Student: The target is the SsgA family sporulation/cell division regulator from Streptomyces: MHVTLELATGAVLLTPDGDIPVPVTLRYCSSDPLAVRLVFPPSLTAEGREAAWAFARSLLAEGLATGSGLGSVRIRPAGPSHTLVRLCCAQASATLRFDTRTLRRFLARTHVVVAPADETAALCVEDDLAALFGGRF

The starting minibinder is: DPEETVQIYSRLIIALYRSGDYERMHVVFERFRSFLENQSDEDVERFKRNIGYLDDELGDYYQLLFQ

The two are predicted to dock like this:
């Protein structure tokens, strides 16, 4: 049985010209238990379609506490009530400010769906092998 | 669906890595690298946004997918 959690929320895009409120959906699927996704509506993407940025659930947990990330997603506290998430790609970066309690609540809900200790058991190796290679592996 | 394929490759590699099944992990890793070589540069850059957690989990080994 697979469960998807979604939380529609707002973030603030930080720009040199001022701060812009943006809608963001937080998504977690028990079928992909290691990942959390930030999902942006089509009107906010260069491609004109929904875009998702995936990162480790453990990266969110560490980022909320002390800061995390060395690559395309970097997360760190910004005072007691805010968290900054920086998204990087080859051509651009964006920094989003989130309410820390919203992120903590979402993270806690994901832990109810799949506890951190159960992540490996939730990964279905044989199903994924069959999906990619059929019976040839 | 290429996005779904990339997602499945990514979580499969991590599952094999965490379980210590490095022989199967290596095979899957090489198949994923080959899949990515057949995609356009634009598609690969788009896929990287959706598999960032693989980088988080594998560190420097992740970079070998793109060499």
């Amino acid at each position: 049985m697979h469960v998807t959690l979604e939380l529609a929320t707002g973030a603030v895009l930080l720009t040199p010209d001022g701060d812009i409120p943006v809608p963001v959906t937080l998504r977690y699927c028990s079928s992909d238990p290691l990942a959390v996704r930030l999902v942006f509506p089509p009107s906010l993407t260069a491609e004109g379609r929904e875009a998702a940025w995936a990162f480790a659930r453990s990266l969110l947990a560490e980022g909320l506490a002390t800061g995390s990330g060395l690559g395309s997603v970097r997360i760190r506290p910004a005072g007691p009530s805010h968290t900054l998430v920086r998204l990087c790609c080859a051509q651009a970066s964006a920094t989003l400010r989130f309410d820390t309690r919203t992120l903590r609540r979402f993270l806690a809900r994901t832990h109810v769906v799949v506890a951190p200790a159960d992540e490996t058991a939730a990964l279905c190796v044989e199903d994924d092998l069959a999906a990619l290679f059929g019976g040839r592996f | 669906d290429p996005e779904e394929t990339v997602q499945i490759y990514s979580r499969l590699i991590i599952a094999l890595y965490r379980s210590g099944d490095y022989e199967r992990m290596h095979v899957v890793f090489e198949r994923f690298r080959s899949f990515l070589e057949n995609q356009s540069d634009e598609d690969v850059e788009r896929f990287k946004r959706n598999i960032g957690y693989l980088d988080d989990e594998l560190g420097d080994y992740y970079q070998l997918l793109f060499q």

Tutor: Every structure and change in binding here is predicted, not measured.

Student: Binder residue L12 rests against the target's V125, D128 and L129. Going by the predictions, would I regret ordering L12A?

Tutor: Not really; predicted binding is about unchanged. Alanine only grazes those residues, but the binder's A15 now reaches V125, perhaps compensating. The starting design remains the baseline.

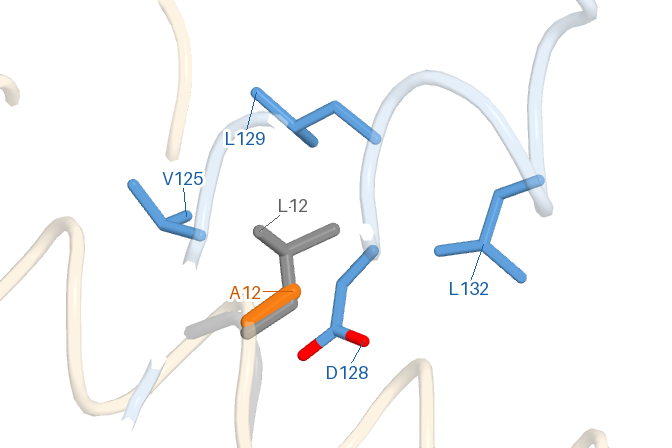
L12A beside target V125, D128, L129 and L132, with the old side chain gray, the new one orange and target residues blue. Dashes in these pictures mark polar contacts in a single prediction; the description keeps to bonds found in a majority of the models.

Student: Determine whether predicted binding rises after Y9V, R49L and Y53I. Y9 touches target L132 and F133, R49 contacts target E47, W53 and A54, and Y53 hydrogen-bonds to target D32 while covering A35 and A54 through A56.

Tutor: No, it falls sharply, leaving no reliable pose. Losing two aromatic rings and a salt bridge may be too much, but I can't apportion blame.

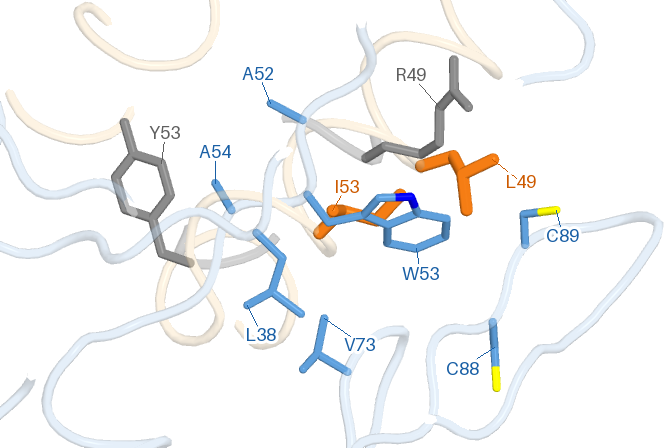
Y53I and R49L, overlaid on the baseline pose, near target A52, W53, A54 and V73.

Student: V27 touches target F137. Is predicted binding better after V27I, or not?

Tutor: Not better; about the same. Isoleucine meets the same ring, so its extra carbon apparently adds little.

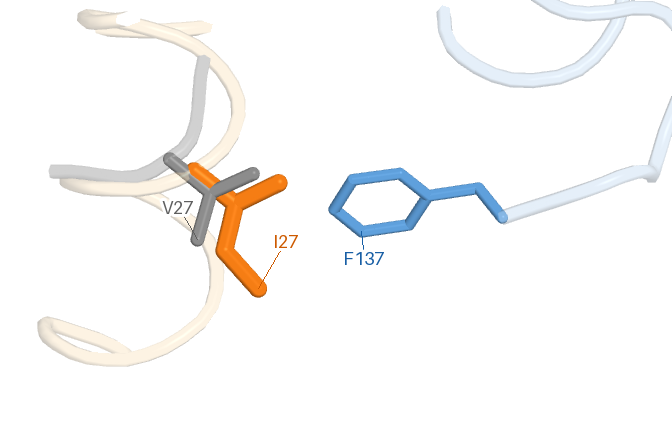
V27I beside target F137.

Student: A15 sits against target L123. Describe the change in predicted affinity from A15N.

Tutor: Predicted affinity drops steeply, and the binder can't be placed with confidence. A larger, polar side chain probably fits poorly against this hydrophobic spot.

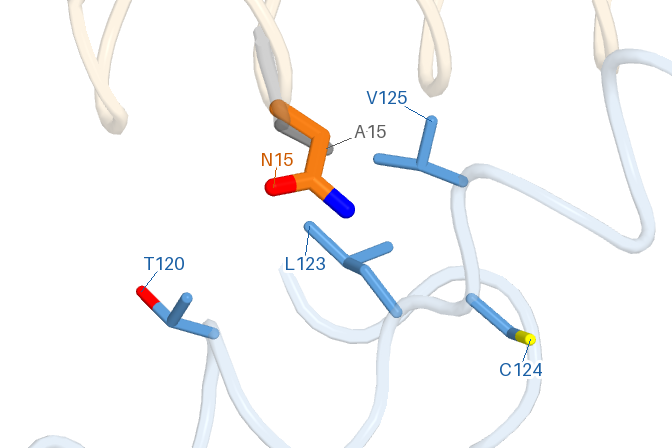
A15N near target T120, L123, C124 and V125.

Student: Would I be expected to regret Y9R, R18K and D56V? Y9 touches target L132 and F133, R18 meets target L34 and pairs with E119, and D56 hydrogen-bonds to the target's A56 backbone.

Tutor: Probably; predicted binding gets far worse, with no trustworthy pose. Charge near hydrophobic residues, a shorter reach to E119 or the lost hydrogen bond could each contribute.

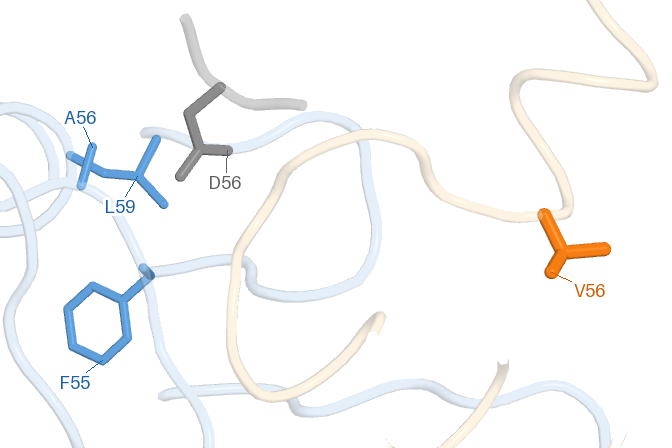
D56V, overlaid on the baseline pose, near target F55, A56 and L59.

Student: Determine whether predicted binding rises when Y9, beside target L132 and F133, undergoes Y9F alone.

Tutor: No, it stays roughly flat. Phenylalanine keeps L132, while the binder's V28 takes over contact with F133. The hydroxyl seems dispensable.

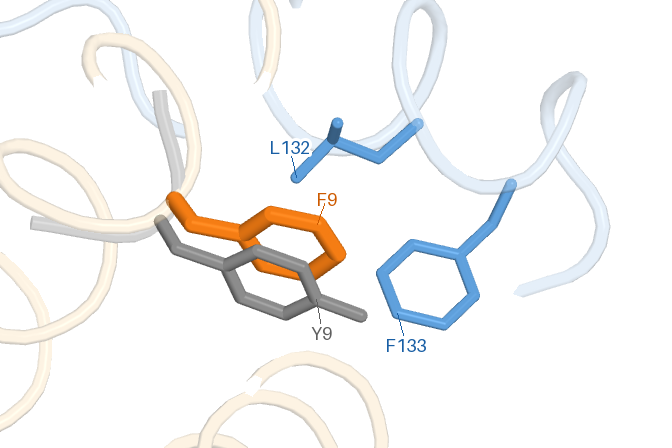
Y9F beside target L132 and F133.

Student: S10 has no consistent contact with the target. Is predicted binding better after S10G, or not?

Tutor: Better, yes, and this becomes the baseline. Glycine makes no steady contact either. Elsewhere, the binder's G52 gains a backbone hydrogen bond to target A54, and R11 loses some packing against target D128. The contacts don't clearly explain the gain.

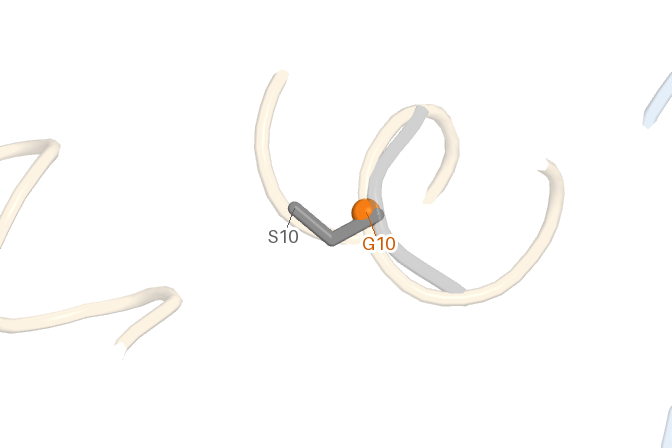
S10G, with no target residue near enough to draw.

Student: I8 lies against target D128 and L132. What change in predicted affinity follows I8H?

Tutor: Predicted affinity falls a long way. Histidine hydrogen-bonds to D128 and touches A131 and L132, but the binder loses R24's salt bridge to target E126 and N50's hydrogen bond to target R37. Accommodating the ring may disturb this baseline's wider fit.

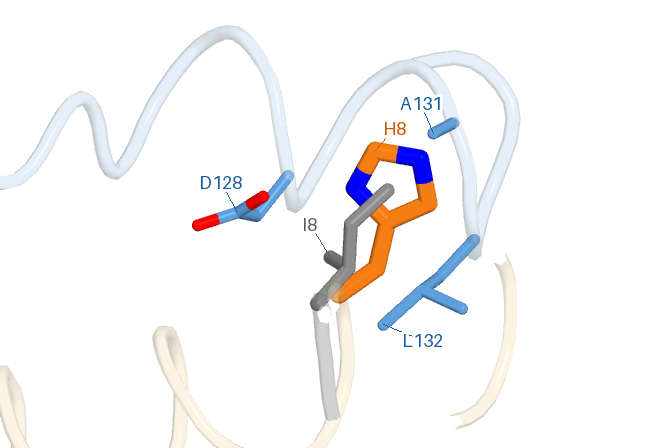
I8H beside target D128, A131 and L132.

Student: R11, R18 and R24 form salt bridges with target D128, E119 and E126, respectively. Do the predictions say I'd regret R11L, R18G and R24L?

Tutor: Probably; predicted binding is much worse, and no dependable pose emerges. Removing all three positive partners of this acidic surface is the likely cause.

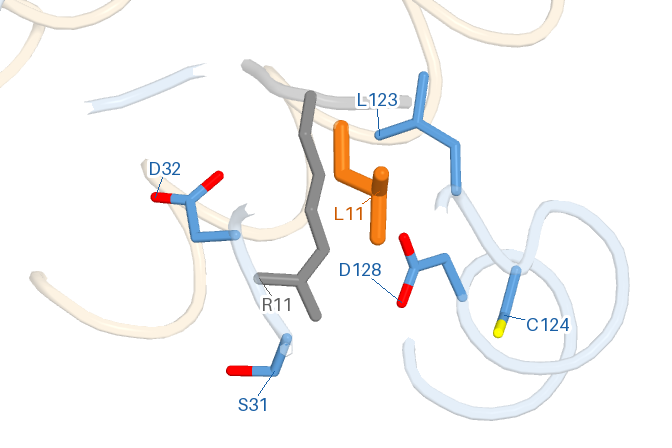
R11L, overlaid on the baseline pose, near target S31, D32, L123 and D128.

Student: G52 shares a backbone hydrogen bond with target A54. Determine whether predicted binding rises after G52L.

Tutor: No, it falls. Leucine keeps that bond and reaches target W53, S72 and V73, but the binder's D56 loses its hold on target A56. The added bulk may displace the neighboring stretch of helix.

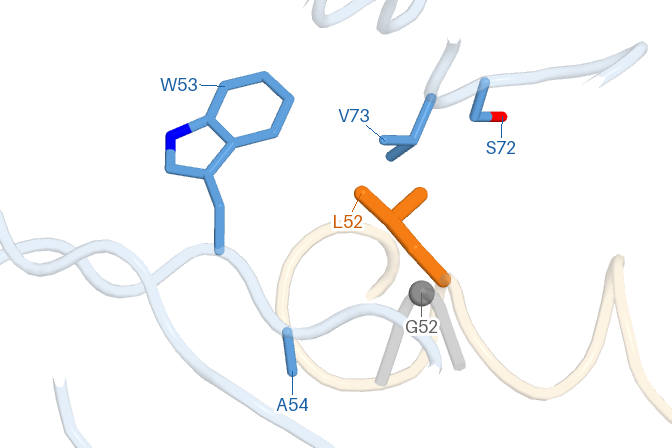
G52L among target W53, A54, S72 and V73.

Student: Is predicted binding better after L12A, I14V and E42Q, or not? L12 contacts target V125, D128 and L129, I14 touches target L34, and E42 skims target E47.

Tutor: Better, yes, so all three enter the baseline. A12 and Q42 make only glancing contact, and V14 keeps L34. The binder's A15 gains target V125 and Y53 gains L34, although G52's backbone bond goes. Smaller side chains may let the first helix settle, and glutamine removes a negative charge near E47, but no single mutation earns the credit.

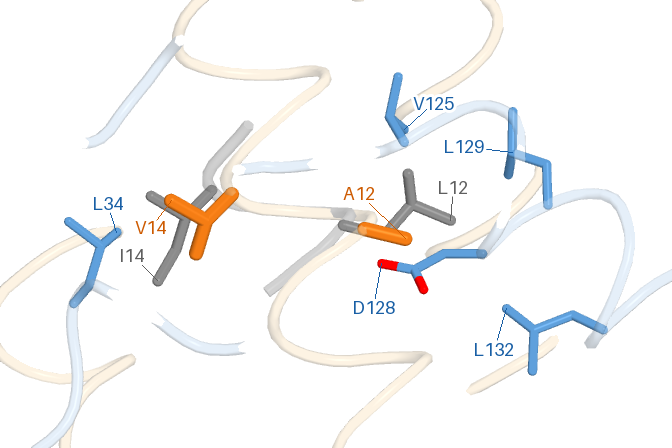
L12A and I14V near target L34, V125, D128, L129 and L132.

Student: R31 leans on target F133. Describe the change in predicted affinity from R31Y.

Tutor: Predicted affinity rises, and the baseline takes on Y31. It touches the same F133, and an aromatic ring plausibly suits that partner better than a flexible, charged chain.

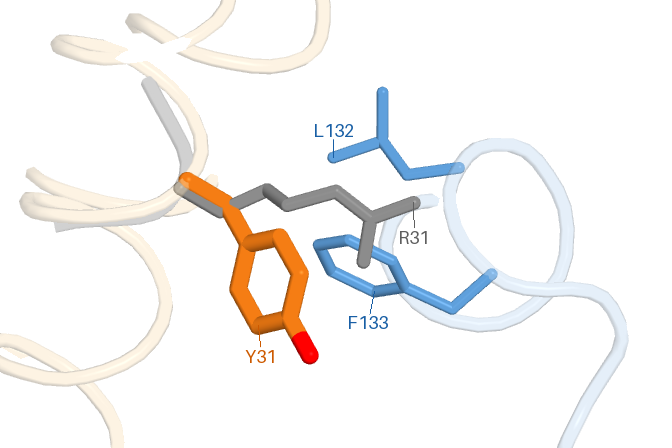
R31Y beside target L132 and F133.

Student: R11 contacts target S31 and D32 and forms a salt bridge with D128. Is R11L alone a likely regret?

Tutor: Probably; predicted binding worsens drastically, with no convincing pose. Leucine offers neither charge nor side-chain hydrogen bonds, which this site between two aspartates appears to need.

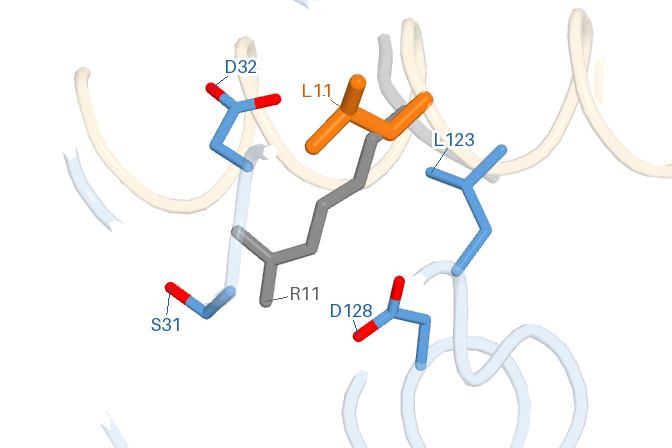
R11L, overlaid on the baseline pose, near target S31, D32, L123 and D128.

Student: D55 just brushes target G71. Determine whether predicted binding rises after D55E.

Tutor: No, it stays about level. The longer glutamate rests on G71 and hydrogen-bonds to target S72, but the binder's Q7 loses target R37 and R11 loses packing against target S31, perhaps offsetting that.

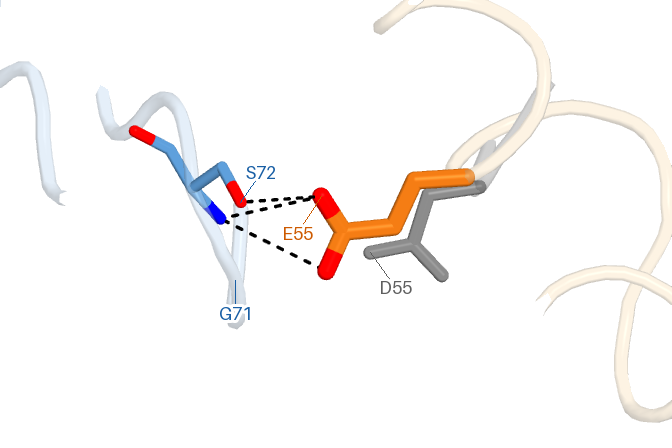
D55E beside target G71 and S72.

Student: Is predicted binding better after I8H, D55E and D56T together, or not? I8 touches target D128 and L132, D55 brushes target G71, and D56 bonds to the target's A56 backbone.

Tutor: Better, yes; all three join the baseline. H8 hydrogen-bonds to D128, E55 bonds to target S72, and T56 touches A56 without the old bond. The binder's V14 also gains target L123. I8H alone was strongly unfavorable on an earlier baseline, so its effect seems to depend on context. D56T has no separate test and can't be credited alone.

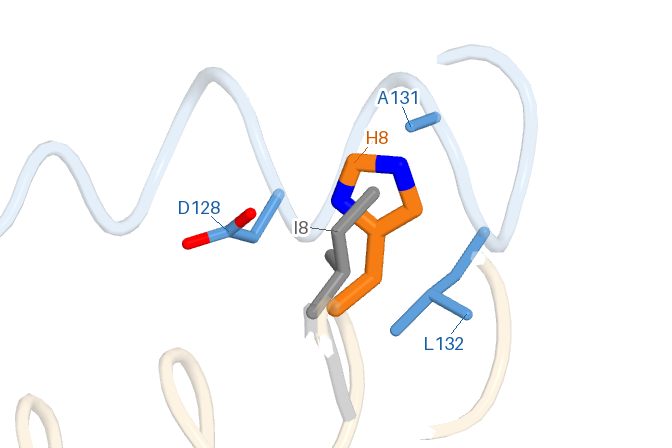
I8H beside target D128, A131 and L132.

Student: Describe the change in predicted affinity from T5S, R11K and E45M. T5 and E45 graze target L132 and C89, respectively, while R11 touches target D32 and pairs with D128.

Tutor: Predicted affinity falls. S5 still grazes L132, M45 has no lasting contact, and K11 keeps the salt bridge while bonding to the target's S31 backbone. The contacts don't explain the decline, and lysine can't be singled out.

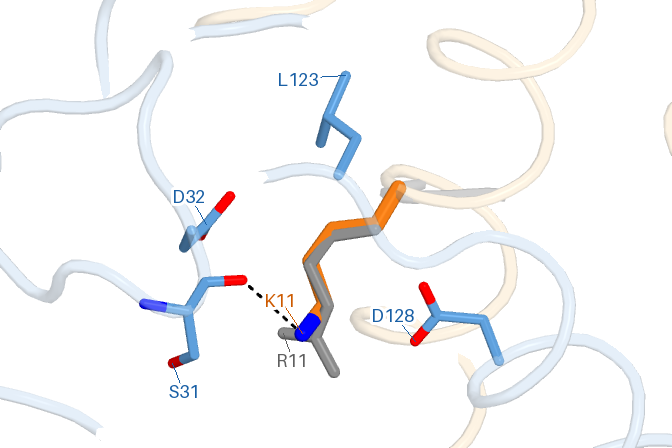
R11K near target S31, D32, L123 and D128.

Student: V27 touches target F137, Y31 touches target F133, and G52 lightly meets target A54 and F55. Should I expect to regret V27I, Y31R and G52L?

Tutor: Not really; predicted binding hardly moves, so the baseline stays. I27 and R31 keep the same partners. L52 contacts target W53, F55 and S72 and bonds to A54's backbone, while the binder's N50 loses its bond to target R37. Earlier results suggest Y31R and G52L should cost something, so context may matter again.

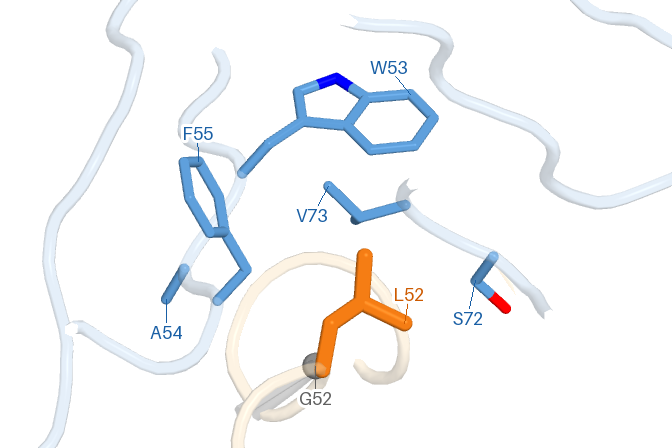
G52L among target W53, A54, F55, S72 and V73.

Student: N50 has a backbone hydrogen bond with target R37. Determine whether predicted binding rises after N50D.

Tutor: No, it stays about flat, and the baseline keeps N50. Aspartate retains the bond, which presumably depends little on the side chain.

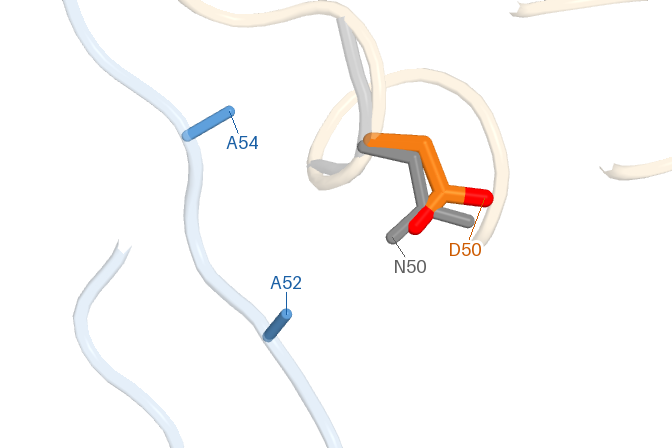
N50D near target A52 and A54.

Student: Which design comes out best overall?

Tutor: The one carrying I8H, S10G, L12A, I14V, R31Y, E42Q, D55E and D56T. It has a confidently modelled interface and far better predicted binding than the start: DPEETVQHYGRAIVALYRSGDYERMHVVFEYFRSFLENQSDQDVERFKRNIGYLETELGDYYQLLFQ

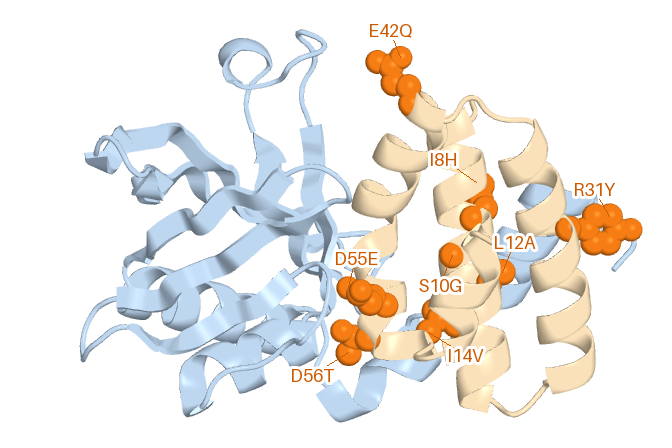
The final complex, with the target pale blue, the binder pale orange and side chains changed from the start as orange spheres.

Student: What does this target want from a binder?

Tutor: The predictions favor positive charges facing its acidic residues. R11, between target D32 and D128, has the clearest support. R18 and R24 pair with target E119 and E126, but were only changed in groups.

They also favor compact nonpolar residues at binder positions 14 and 15, against target L34, L123 and V125, with alanine sufficient at 12. Aromatics at 9 and 31 suit target L132 and F133, and valine at 27 and 28 covers target F137. On the third helix, R49 and Y53 bond to the backbone of the target's strand at A54, Y53 spreads over nearby hydrophobic residues, and E55 reaches target S72.

The predictions argue against leucine at 11, asparagine at 15, and stripping several charged or aromatic contacts at once. Histidine at 8 and leucine at 52 appear to depend on the surrounding sequence, so judge them by the whole interface rather than the contacts they add.